Point mutations in a minibinder against UPF0102 protein SAMN04487977_10139

A phenylalanine on a surface strand, with an isoleucine and a loop tyrosine nearby, marked the binding site on the target, UPF0102 protein SAMN04487977_10139 from Spirochaetota. The site extended across the strands to a neighboring helix. All structures and changes in binding described here came from computer predictions, and none was measured experimentally.

Target sequence: MNTKQIGDNGENRAVEYLISNGFAIIERNWRTKGGEVDIIAFKNDTIVFVEVKTLPNGTIDMIQRELNYQKRQRIIKTSKRFLLKHRQYSNSYIRFDVIVIDMPGLEPVYHIENAFTE

Starting sequence of the 72-residue binder: SLEDELKKIVSKMIDAFKEFLEKNGIKNDEISKWLFAARIGLKNYTKEELVALAKKLDEKFKKEVEEEKKKR

Predicted complex (target, then binder):
Amino acid sequence: MNTKQIGDNGENRAVEYLISNGFAIIERNWRTKGGEVDIIAFKNDTIVFVEVKTLPNGTIDMIQRELNYQKRQRIIKTSKRFLLKHRQYSNSYIRFDVIVIDMPGLEPVYHIENAFTE
Amino acid sequence: SLEDELKKIVSKMIDAFKEFLEKNGIKNDEISKWLFAARIGLKNYTKEELVALAKKLDEKFKKEVEEEKKKR
Repeated sequence: MNTKQIGDNGENRAVEYLISNGFAIIERNWRTKGGEVDIIAFKNDTIVFVEVKTLPNGTIDMIQRELNYQKRQRIIKTSKRFLLKHRQYSNSYIRFDVIVIDMPGLEPVYHIENAFTE
Repeated sequence: SLEDELKKIVSKMIDAFKEFLEKNGIKNDEISKWLFAARIGLKNYTKEELVALAKKLDEKFKKEVEEEKKKR
């Protein structure tokens, strides 16, 4: 499996997990000039911006390194653009999650709620 | 194709659920937002994901029907 296929597999598994947990999927690979968000989903009056990380040789500290300050700021900026285009969610909560795929020591699909805030 | 048929079925399920809410005067902001999210995101579902979505829709719809029956 090449790098693109590994990432697509992880993203597909994350989407399946989210649907099974009652999320509606709004967007996948949503891009703006300033960034991209892997999955945008909705549940419990909350818009959730999800980043997916496939880490088959990973450790806990790699999750924090993969989600550095610059990456977080790009996700936050992109989320604001999404909310401007979807005014029906202006009163909804927003949340930034990470789903970790295949990391040793964790469940195969491991969902970290509120991985960061603004 | 099967994917196209599933999208039609799910779209009809969303419509039926919205119609039920409207006909019964049910004001449930969370469910309305959820249904809208599912509708605008429908293009982003695969065949297997559409089946899973339909099951969740059915669960949510049945729950609202049961809640409405309790008000009678």

The binder met the target with its second and third helices and the loop between them. Each step introduced a mutation into the parent sequence, meaning the best design up to that point, and was judged against it.

Step 1, A to L at position 52, was predicted to improve binding greatly. The alanine, on the binder's third helix, had only grazed target I19, whereas leucine packed against both I19 and E16 on the target helix. Elsewhere, binder K56 traded packing with target G22 for I19, and binder K33 and F36 gained contacts with target N91 and Y89, respectively. The longer nonpolar side chain probably filled space that alanine had left open. L52 was carried forward.

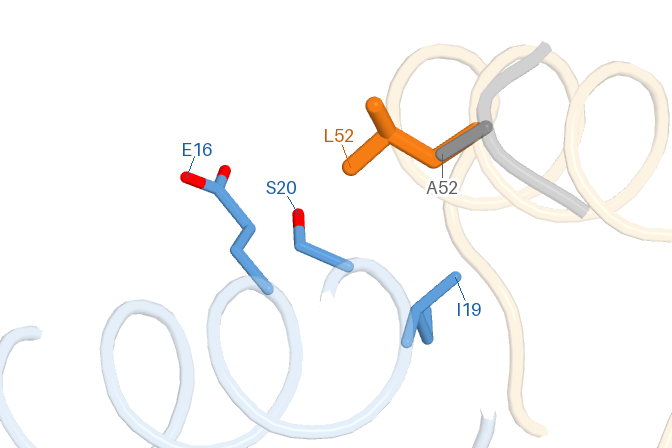
A to L at position 52 beside target E16, I19 and S20, with the old side chain in gray, the new one in orange and target residues in blue. The close-ups each come from a single predicted structure, whose polar contacts are dashed; the text goes by what most predictions agree on, which may be fewer bonds.

In step 2, W to Y at position 34 made predicted binding much weaker. From the second helix, the tryptophan had rested on target F23, A24 and F42 and formed a hydrogen bond to the backbone of G22. The variant could not be placed reliably on the target. Tyrosine, though aromatic, presumably could not reproduce both the broad ring surface and the position of the indole NH.

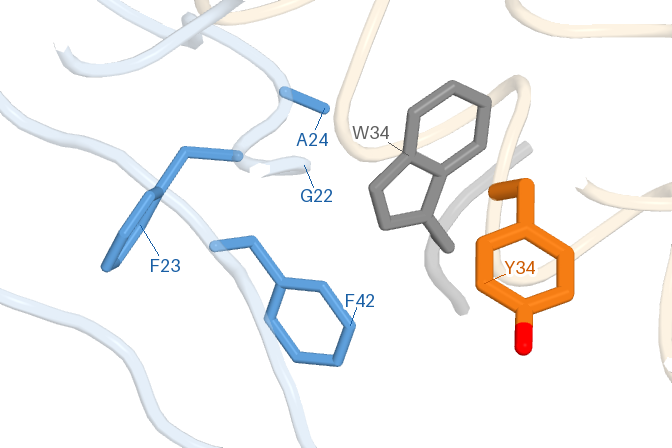
W to Y at position 34, overlaid on the parent's pose, with target G22, F23, A24 and F42.

Step 3 changed W to M at position 34, and predicted binding fell sharply. No dependable binding geometry emerged. Methionine retained hydrophobic character, but offered neither a flat ring for the patch around target F42 nor a hydrogen-bond donor for G22.

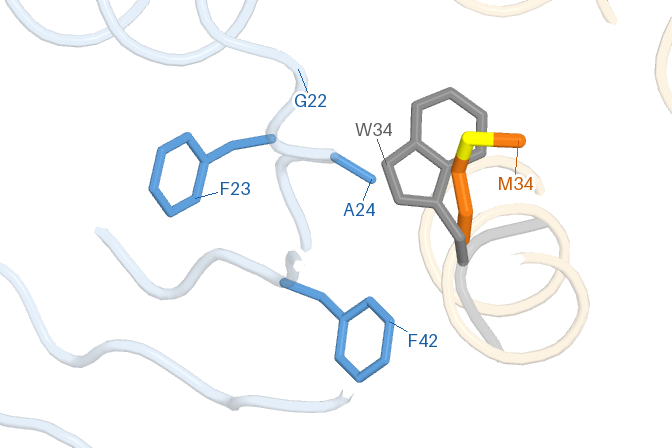
W to M at position 34, overlaid on the parent's pose, with target G22, F23, A24 and F42.

W to K at position 34, in step 4, was predicted to impair binding severely. The binder's placement was again uncertain. Lysine could in principle donate a hydrogen bond, but its flexible, charged side chain was probably a poor substitute on this largely nonpolar patch. W34 was retained.

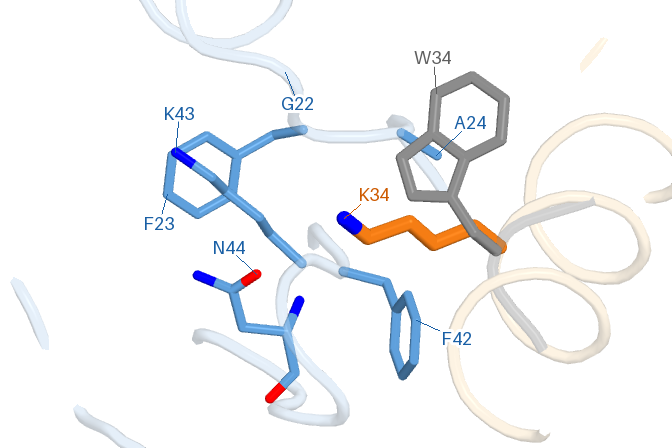
W to K at position 34, overlaid on the parent's pose, with target G22, F23, A24, F42, K43 and N44.

With E to Q at position 49 in step 5, predicted binding was stronger. The glutamate, on the third helix, had lain against target V15 and I19 and formed a salt bridge with R28. Glutamine kept that packing, extended it to E16, and hydrogen-bonded to target N12, E16 and R28. A neutral amide, able both to donate and to accept, probably suited a spot flanked by opposite charges better than an acid did. Q49 joined the parent sequence.

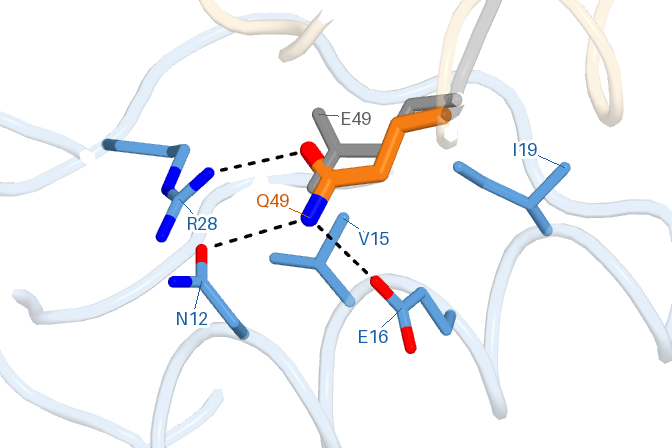
E to Q at position 49, with target N12, V15, E16, I19 and R28.

Step 6, D to R at position 29, left predicted binding essentially unchanged. The aspartate on the second helix had sat near the similarly charged target D45, while arginine only brushed target N91. The apparent repulsion therefore seemed to cost little, and D29 stayed.

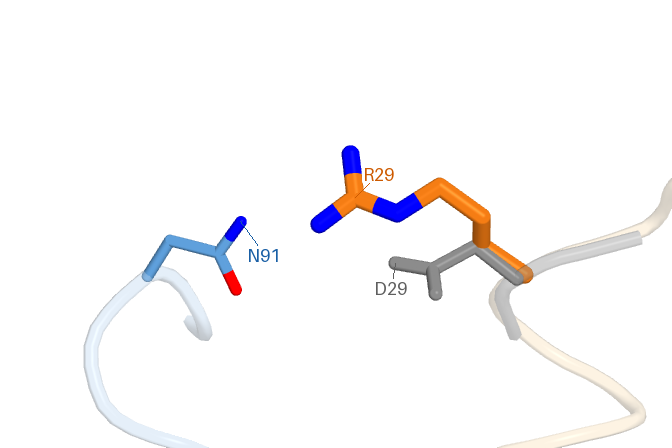
D to R at position 29, with target N91.

In step 7, E to G at position 30 was predicted to impair binding. This second-helix glutamate had packed against target N44 and D45 and hydrogen-bonded to the backbone of that asparagine. Glycine lost these contacts, made only a glancing one with target F42, and may also have loosened the helix. The mutation was dropped.

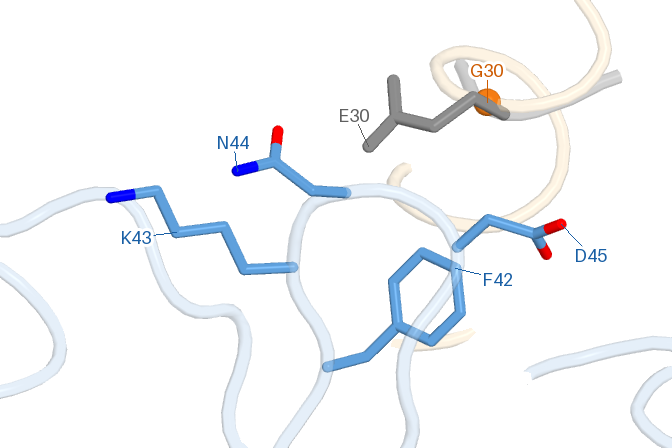
E to G at position 30, with target F42, K43, N44 and D45.

Step 8 repeated W to Y at position 34, now alongside Q49, and predicted binding was again far weaker. No reliable arrangement was found, suggesting that the hydrogen bonds of Q49 could not make up for losing tryptophan's contacts around target G22 and F42.

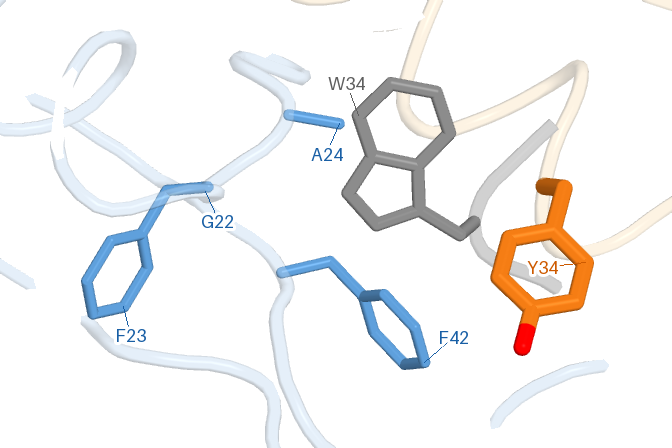
W to Y at position 34, overlaid on the pose of the Q49 parent, with target G22, F23, A24 and F42.

G to K at position 41, in step 9, greatly weakened predicted binding. The glycine, late in the second helix, had lightly touched target I25 and I26. The variant had no trustworthy placement, so its contacts could not be read, but the helix may have passed too close to the target strand to admit a long side chain. G41 was kept.

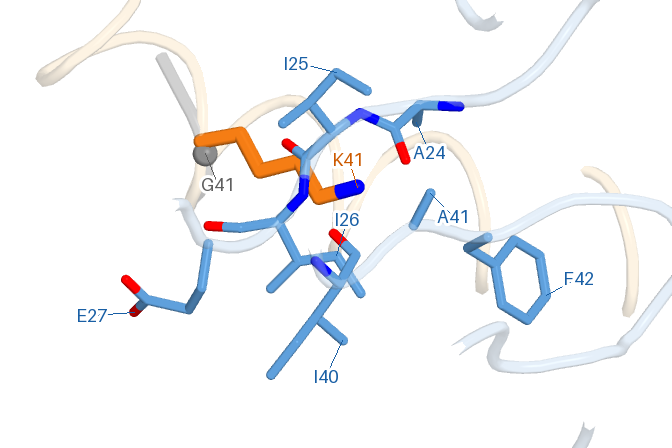
G to K at position 41, overlaid on the parent's pose, with target residues including A24, I25, I26 and E27.

Step 10 introduced A to L at position 37, and predicted binding was weaker. Alanine on the second helix had nestled against target I26 and F42, with its backbone hydrogen-bonded to Y89. Leucine packed against all of these but lost the hydrogen bond, and binder K33 lost its own packing and backbone bond with Y89. The extra bulk appeared to disturb a close fit, and A37 remained.

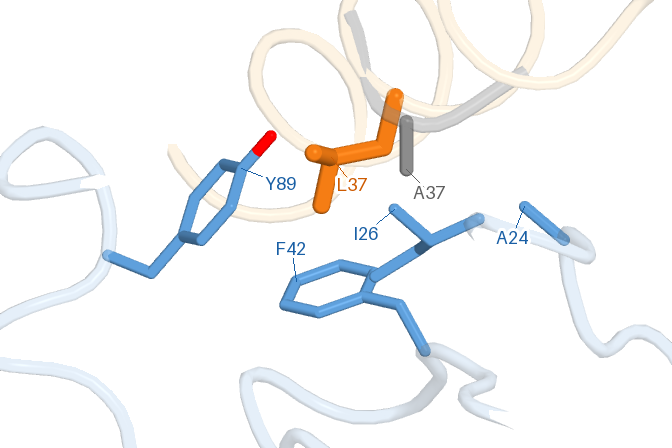
A to L at position 37, with target A24, I26, F42 and Y89.

In step 11, A to V at position 38 was predicted to improve binding. Alanine had scarcely reached target A24 from the second helix, whereas valine packed against it. Binder W34 lost its contact with target F23, and binder D29 no longer lay near target D45. A modest gain in nonpolar volume probably closed a small gap, and V38 entered the parent sequence.

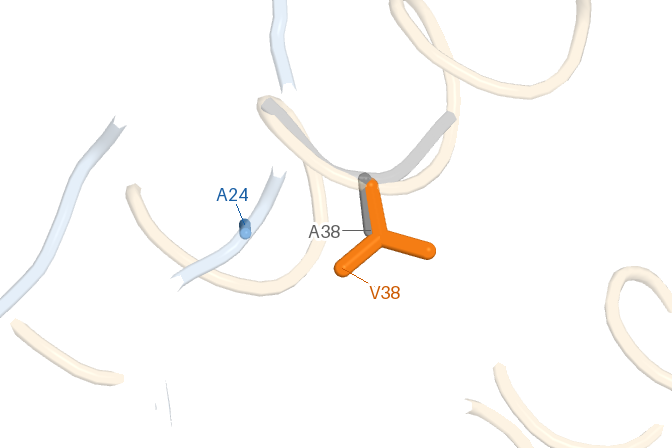
A to V at position 38, with target A24.

Step 12, N to E at position 44, gave much weaker predicted binding. This asparagine in the binder's loop had hydrogen-bonded to the backbone of target I26, lain against E27 and R28, and bonded to R28 through its own backbone. The variant could not be positioned with confidence and was discarded. A negative charge near target E27 and the strand's carbonyl oxygens was a plausible cause.

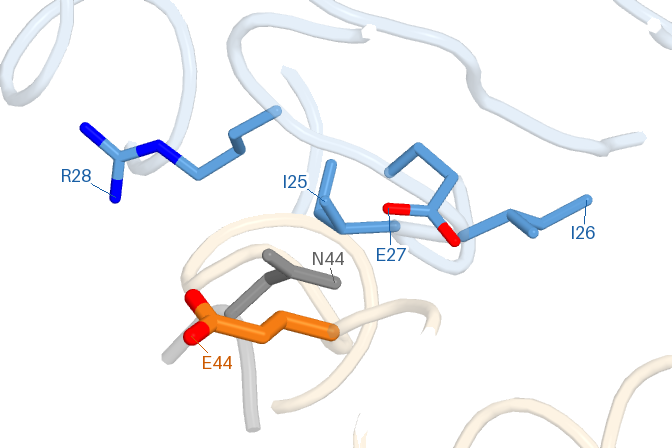
N to E at position 44, overlaid on the parent's pose, with target I25, I26, E27 and R28.

K to G at position 33, in step 13, was predicted to impair binding heavily. The second-helix lysine had packed along target F42 and Y89, formed a salt bridge with D45, and hydrogen-bonded to S92 and, through its backbone, Y89. Glycine merely grazed F42. Binder E30 and W34 also lost contacts, although binder I40 gained one with Y89. Both the nonpolar stem and charged tip of lysine probably mattered, as might its greater helix propensity, and K33 stayed.

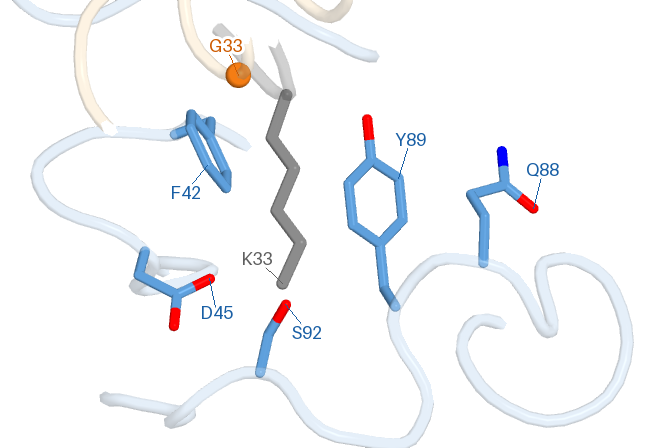
K to G at position 33, with target F42, D45, Q88, Y89 and S92.

After G to W at position 41 in step 14, predicted binding was far weaker. As with lysine, no credible complex was obtained, consistent with a shortage of room opposite target I25 and I26.

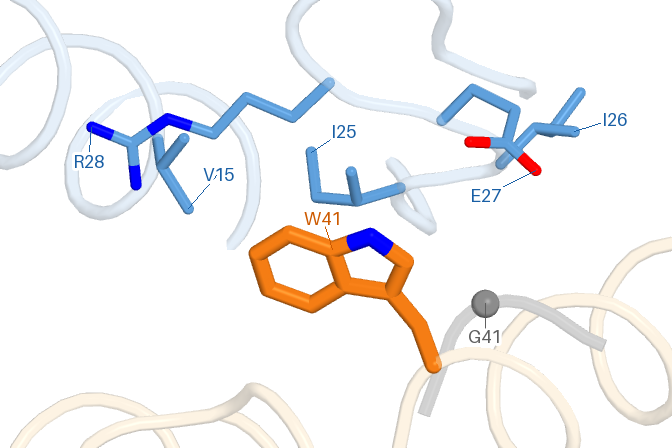
G to W at position 41, with target V15, I25, I26, E27 and R28.

Step 15 repeated D to R at position 29, now with V38 present, and predicted binding stayed about the same. Neither residue made a persistent contact with the target, and the mutation was not adopted.

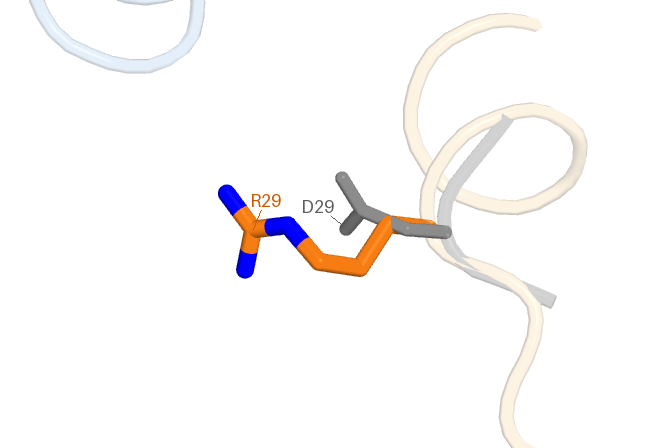
D to R at position 29, with no target residue near enough to be drawn.

In step 16, N to A at position 44 had no clear effect on predicted binding. Alanine gave up the hydrogen bond to target I26 and the contact with E27, but kept the packing and backbone bond with R28. The asparagine side chain thus seemed dispensable, implying that glutamate had been penalized for its own charge or size. The parent sequence was unchanged.

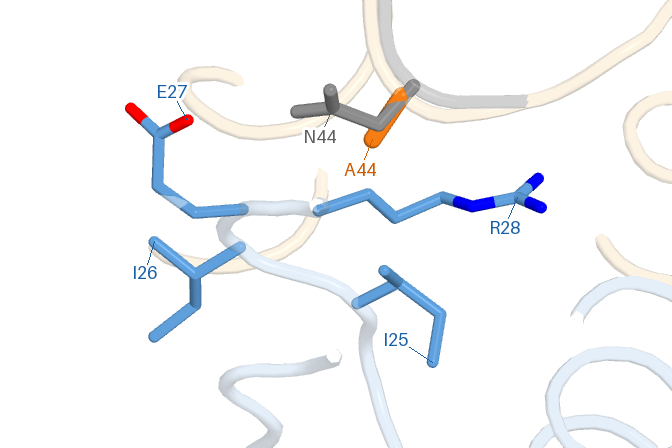
N to A at position 44, with target I25, I26, E27 and R28.

Step 17, L to F at position 53, was predicted to impair binding greatly. On the third helix, phenylalanine packed against target I19, which leucine had only skimmed, while binder V38 lost its packing with target A24. This exchange hardly explained so large an effect, though the ring may have disturbed the fit between the binder's helices.

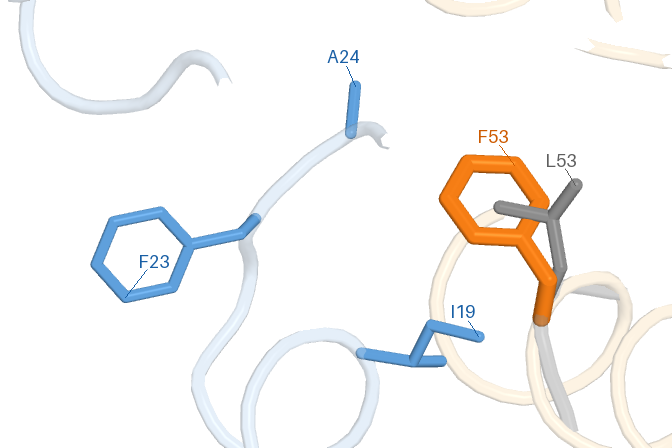
L to F at position 53, with target I19, F23 and A24.

The best design overall combined A to L at position 52, E to Q at position 49 and A to V at position 38. Its predicted binding was much stronger than that of the starting sequence, and its interface was modelled with confidence.

Final sequence: SLEDELKKIVSKMIDAFKEFLEKNGIKNDEISKWLFAVRIGLKNYTKEQLVLLAKKLDEKFKKEVEEEKKKR

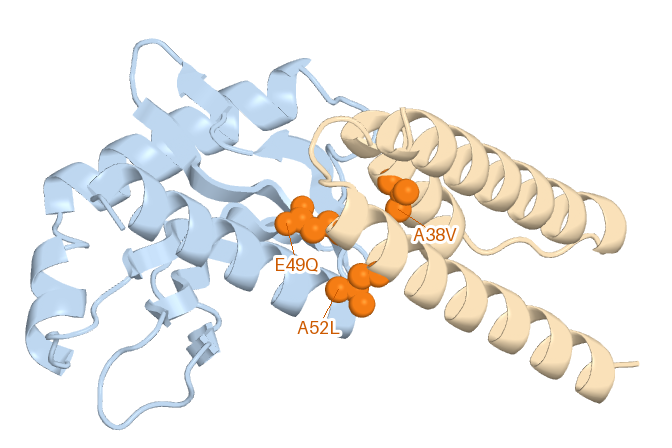
The final complex, with the target in pale blue, the binder in pale orange and the side chains that differ from the start as orange spheres.

Taken together, the predictions favored a binder with tryptophan at position 34 and lysine at 33 around target F42, supported by glutamate at 30 against the adjoining target loop. They favored aliphatic side chains where alanine fell short, with valine at 38 on target A24 and leucine at 52 on target E16 and I19, and a neutral amide at 49 between target E16 and R28. Position 29 tolerated either charge, and position 44 accepted alanine. The predictions argued against enlarging binder A37, G41 or L53, placing glutamate at 44, putting glycine at 30 or 33, or exchanging W34 for tyrosine, methionine or lysine.